# Side-chain changes in a minibinder against a metalloprotease

The starting design was a helical minibinder of 85 residues, set against its metalloprotease target mainly through helices 3 and 4 and the loop that followed.

Target sequence: MRISVTRTGGFAGLTRRGELETTGRADAPRLDSLARDAVADRTRTSGAPDGFRYEITVGDRTVRVDDPHLSEAQRALVRAVLDS

Starting binder sequence: SIRRDIEDAARIFDRIRARGFNDEKYKRLRRKIVSDRDKDYVDVFIEVIARGDRKLHVRMTRRMARSSKRPLFLRIFRFLKRRFL

This is the structural model for those sequences.
Amino acid sequence: MRISVTRTGGFAGLTRRGELETTGRADAPRLDSLARDAVADRTRTSGAPDGFRYEITVGDRTVRVDDPHLSEAQRALVRAVLDS
Amino acid sequence: SIRRDIEDAARIFDRIRARGFNDEKYKRLRRKIVSDRDKDYVDVFIEVIARGDRKLHVRMTRRMARSSKRPLFLRIFRFLKRRFL
């Protein structure tokens, strides 16, 4: 399962992008579950003026969510993809 | 006052950068200070200061002064000053 995350906005306006392929990873079952949950939620915008904005793509599905509206699954997925 | 706190942080990060800013030990300590929810904001803040980009630093400072996240950033400053000064 191919996952990409783009984070924009924040206090500095920096863009950070990460990509992750779950195939062959020991944590693939956890990541695949998080990814399915993350894109099952509707796009949610209208966050704080200086908040982060996220675009999460899993396969051919893309959701856009602004802080503080990220679900627990979306938050965990973003950390896994951008911290790797 | 927020400007002074940012300048103090820059001096701290200069010391840490010279000794190993992206050291896993330092990263672990940083994680203990902040919730998972706010980690991205703090990570970007520290990254901008560590890079030494004055334009981003000034812009970030102005936005942060008006932000609900200001107390979080002040707490991280005070922790780093105590720890590394």

Binder residues Y41, M60, R63, S67, K69 and F73 surrounded F11 on a target loop. D40, Y41 and V44 lay against target F52, and D40 formed a salt bridge with target R7. Binder R37 and K39 sat near like charges on a target helix, R75 and R79 respectively. All structures and binding outcomes here were computed, not measured. Each variant was built on the best design so far, called the reference, and compared with it.

## V48->M

The V48->M variant looked like a far worse binder than the reference in the prediction. V48, on helix 3, had only grazed target A12 and L14, and with methionine the binder could not be placed reliably. The longer side chain may have lacked room beside that loop.

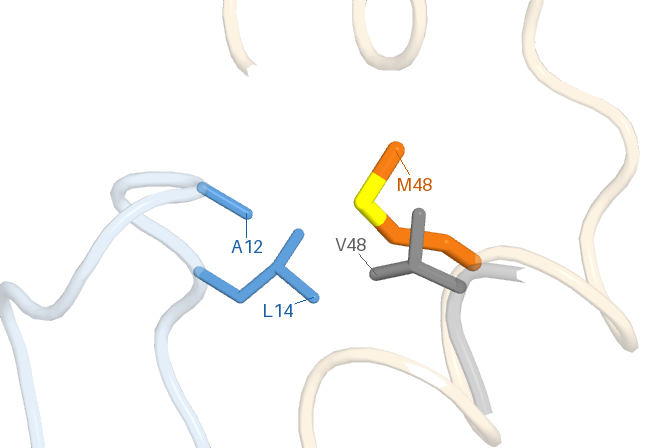
V48->M beside target A12 and L14, with the old side chain gray, the new one orange and target residues blue. Dashes in these pictures mark polar contacts in a single prediction; the description keeps to bonds found in a majority of the models.

## L29->E

The computed verdict on L29->E was sharply reduced binding. L29, on helix 2, had no lasting contact with the target, yet the variant gave no dependable complex. A charge in place of leucine may have disturbed the binder's own packing.

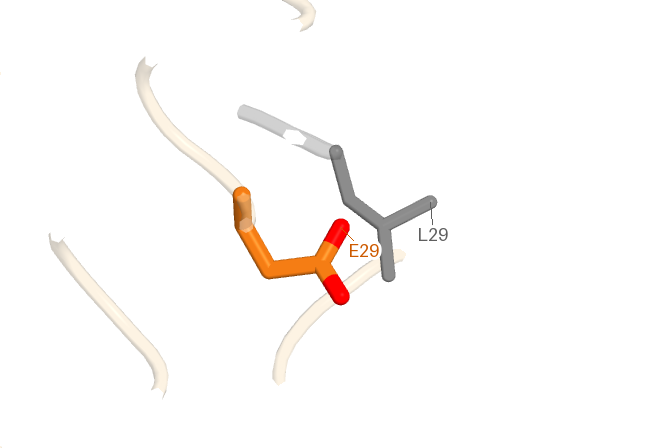
L29->E, with no target residue near enough to draw.

## M60->Q

M60->Q left the binder's predicted hold on the target much looser. M60, on helix 4, had rested against target F11, and with glutamine the binding mode became uncertain. The two side chains are similar in length, which suggested that a polar amide was a poor partner for the ring.

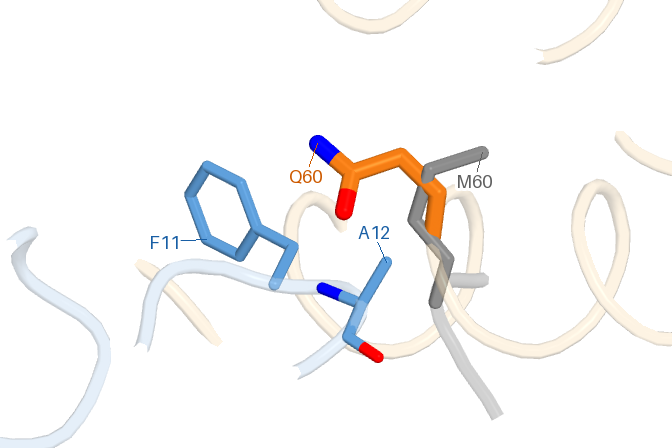
M60->Q laid onto the reference pose, near target F11 and A12.

## M60->R

Under M60->R, modelled binding was far worse. Arginine replaced the same contact with target F11 and gave no convincing arrangement. Together, the neutral and charged replacements pointed to a need for nonpolar surface here.

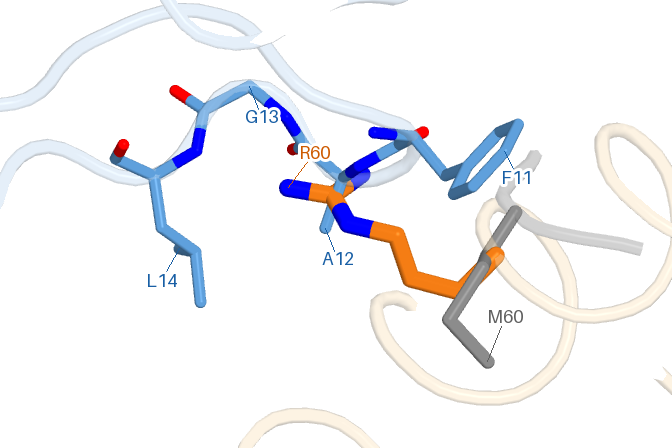
M60->R laid onto the reference pose, near target F11, A12, G13 and L14.

## V44->I

Predicted binding strength for V44->I was far lower than for the reference. V44, on helix 3, had pressed against target F52, and the variant had no well-defined placement. Isoleucine adds just one carbon, so the space was probably tight.

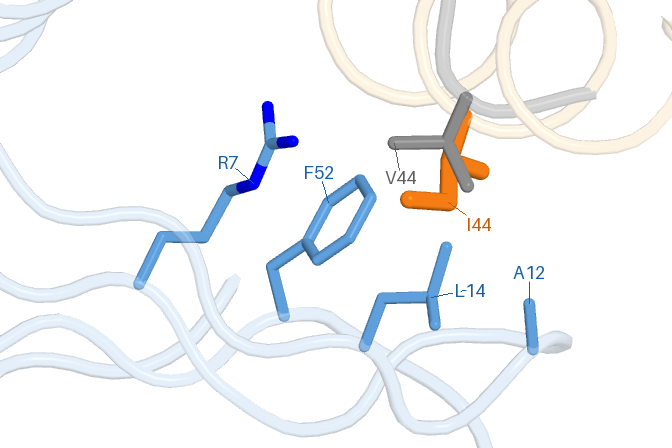
V44->I among target R7, A12, L14 and F52.

## I16->A

Compared with the reference, I16->A produced looser predicted binding. Neither side chain at this helix 1 position consistently touched the target. Binder K39 was no longer close to target R79, but losing a repulsion did not explain the decline. Alanine may have left a gap within the binder.

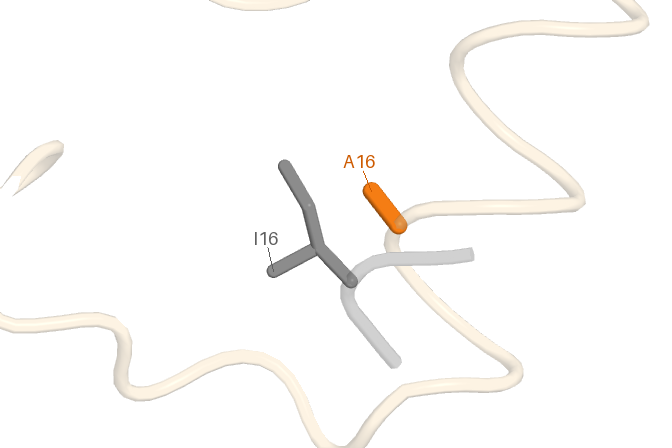
I16->A, with the old binder laid onto the new pose and no target residue in drawing range.

## Y41->A

The Y41->A variant was modelled as a much poorer binder. Y41, on helix 3, had packed against target F11, G51 and F52 while hydrogen bonding to target D67 and the F52 backbone. Alanine offered neither ring nor hydroxyl, and no reliable complex emerged.

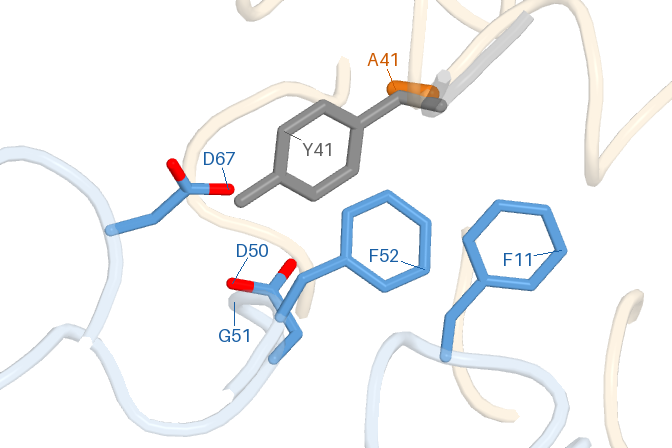
Y41->A with target F11, D50, G51, F52 and D67.

## V44->T and S67->F

The verdict on V44->T with S67->F was greatly reduced predicted binding. V44 had met target F52 and loop residue S67 had met target F11, but the variant's position on the target was unresolved. Added polarity at 44 or bulk at 67 could have been responsible, and the pair did not distinguish them.

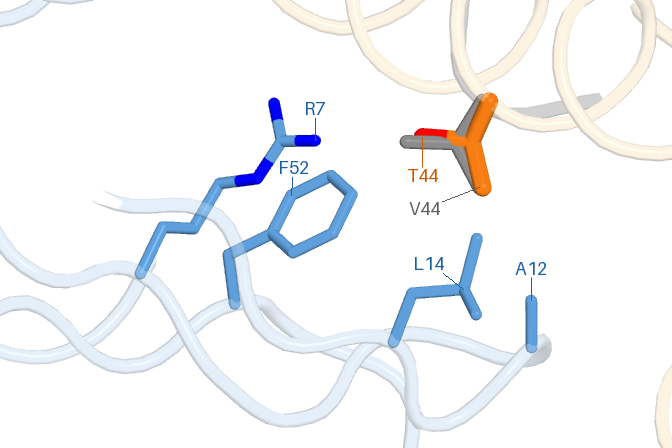
V44->T with target R7, A12, L14 and F52.

## K39->Y

K39->Y made the computed hold on the target much tighter. On helix 3, K39 had put a positive charge near target R79, whereas tyrosine packed against that arginine. Exchanging repulsion for a neutral ring, a good surface for arginine to lie on, probably explained the gain.

Binder R37 and D40 also gained packing against target R75 and R7 respectively, and binder D43 formed a salt bridge with R7. This variant became the reference.

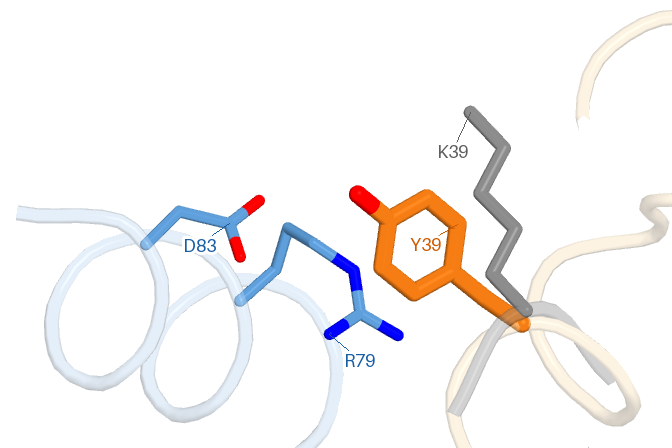
K39->Y beside target R79 and D83.

## F77->L

Under F77->L, predicted binding was better. Neither residue at this helix 5 position made steady contact with the target, so the contacts offered no explanation. Leucine may have fitted the binder's fold more comfortably. The change was carried forward with K39->Y.

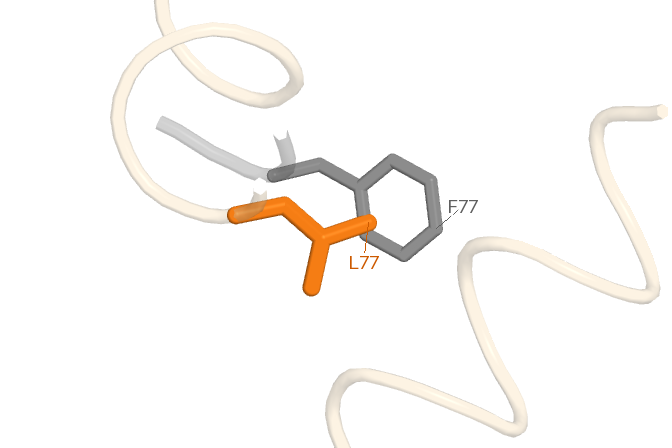
F77->L, with no target residue close enough to show.

## V48->R and S67->D

Computed binding strength for V48->R with S67->D fell far below the reference. V48 had brushed target A12 and L14, S67 had lain against target F11, and the variant had no trustworthy placement. Both changes brought charge toward nonpolar side chains, a plausible cost that could not be assigned to either alone.

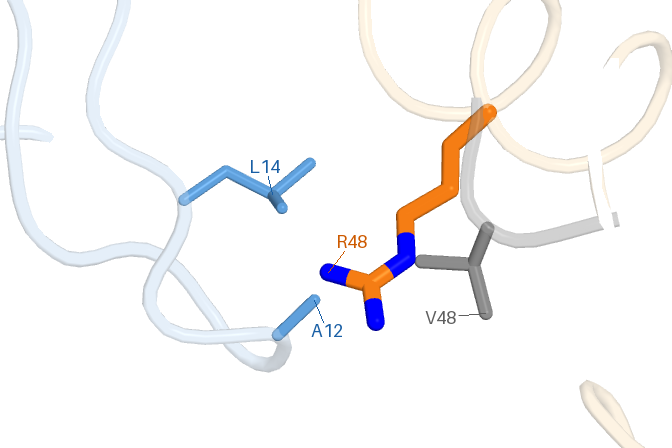
V48->R near target A12 and L14.

## R30->L

R30->L produced predicted binding about equivalent to the reference. Position 30, on helix 2, had no lasting target contact with either side chain. Elsewhere, binder R31 gained a salt bridge with target D83, while binder Y39 lost a hydrogen bond to it. Binder D43 lost salt bridges with target R7 and R16 and came near the like charge of D83. These shifts brought no apparent net benefit, and the reference stayed as it was.

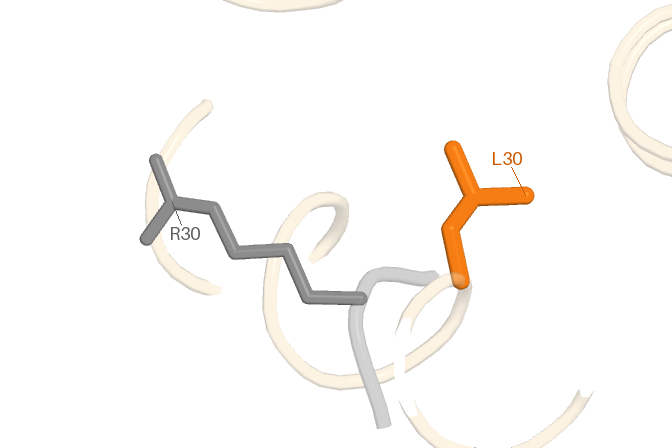
R30->L, with no target residue within drawing distance.

## Y41->R and K69->F

The Y41->R and K69->F variant looked like a far worse binder in the model. Arginine at 41 still touched target F52 and formed a salt bridge with target D67, but lost the tyrosine's hydrogen bonds and its packing against target F11 and G51. Loop position 69 kept contact with F11, and binder E47 gained packing against target L14. The losses at 41 offered a possible explanation, although neither change was isolated.

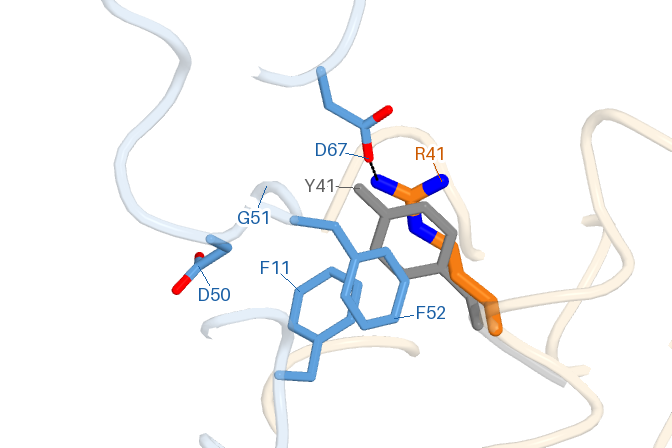
Y41->R with target F11, D50, G51, F52 and D67.

## E47->V

The predicted verdict on E47->V was severely reduced binding. E47, on helix 3, had only skimmed target L14, and valine left the complex poorly defined. So light a contact did not account for the loss, though valine's lower helix propensity may have contributed.

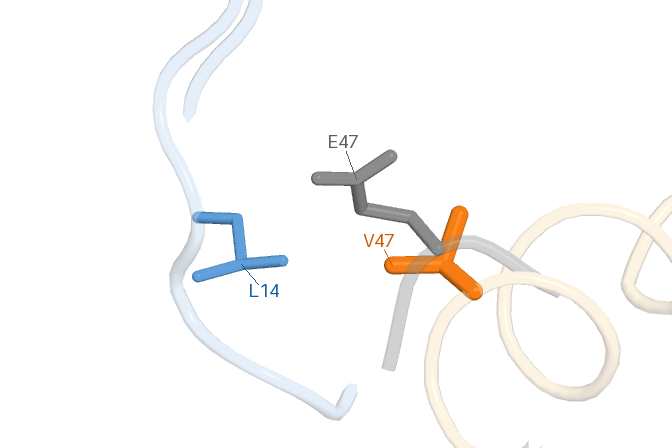
E47->V laid onto the reference pose, beside target L14.

## D23->L and R30->L

D23->L with R30->L left the modelled hold on the target tighter. Neither helix 2 position engaged the target steadily, before or after. The contact shifts seen with R30->L alone recurred, and binder R31 also came near the like charge of target R79.

Because R30->L alone had been neutral, the gain appeared to depend on D23->L, at least alongside L30. The contacts did not explain it, but leucine may have stabilized the helix better than aspartate. Both changes entered the reference.

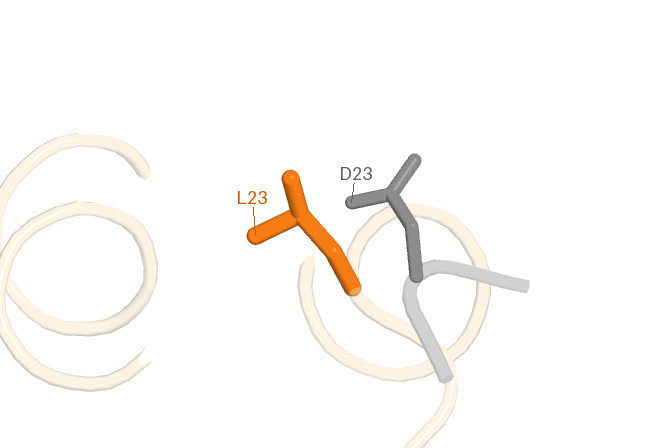
D23->L, with no target residue near enough to appear.

## Y41->L

Under Y41->L, computed binding was worse. Leucine kept contact with target F11 but lost the packing against target G51, F52 and D67, along with the hydrogen bonds. A nonpolar side chain seemed to do only part of the tyrosine's job, and Y41 was retained.

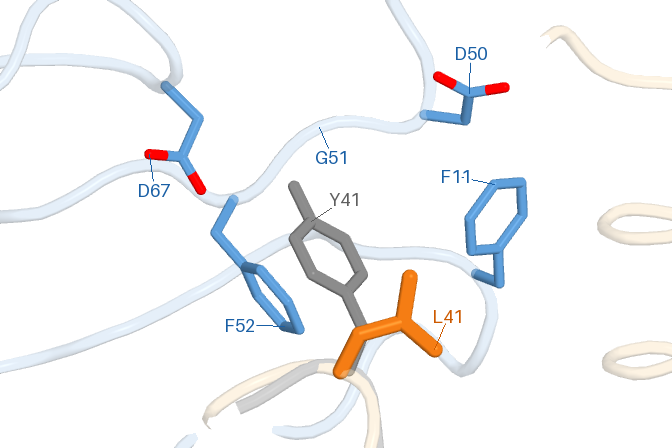
Y41->L with target F11, D50, G51, F52 and D67.

## The final design and what the target wants

The best design carried D23->L, R30->L, K39->Y and F77->L. It was predicted to bind far better than the start, with a confidently modelled interface.

Final binder sequence: SIRRDIEDAARIFDRIRARGFNLEKYKRLLRKIVSDRDYDYVDVFIEVIARGDRKLHVRMTRRMARSSKRPLFLRILRFLKRRFL

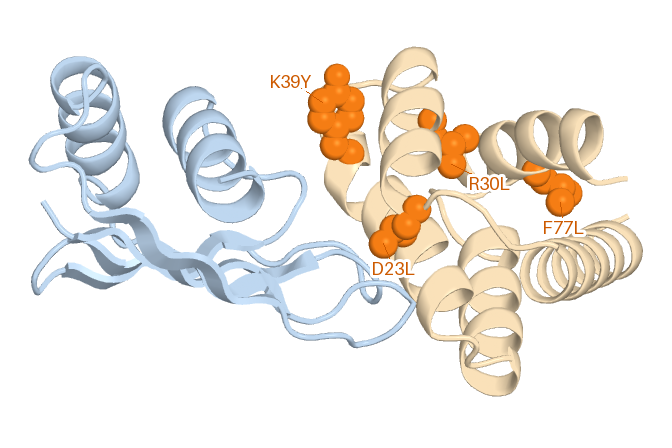
The final complex, with the target pale blue, the binder pale orange and side chains that differ from the start as orange spheres.

The predictions favored close packing around target F11 and F52. Binder Y41 spanned both and added hydrogen bonds, and no tested replacement matched it. Nonpolar M60 suited F11, supported by binder R63, M64, S67 and K69, while compact valines suited position 44 against F52 and position 48 beside target A12 and L14.

Around this patch, the favored design paired binder D40 with target R7, R79 and Y54, and binder R63 with target D50. Position 39 did much better with a neutral aromatic ring against target R79 than with lysine. Away from the interface, the predictions favored keeping binder I16 and L29, with leucine at 77 and at 23 alongside L30.

They argued against polar or charged residues at binder position 60, extra bulk at 44 or 48, valine at 47, and giving up the tyrosine at 41.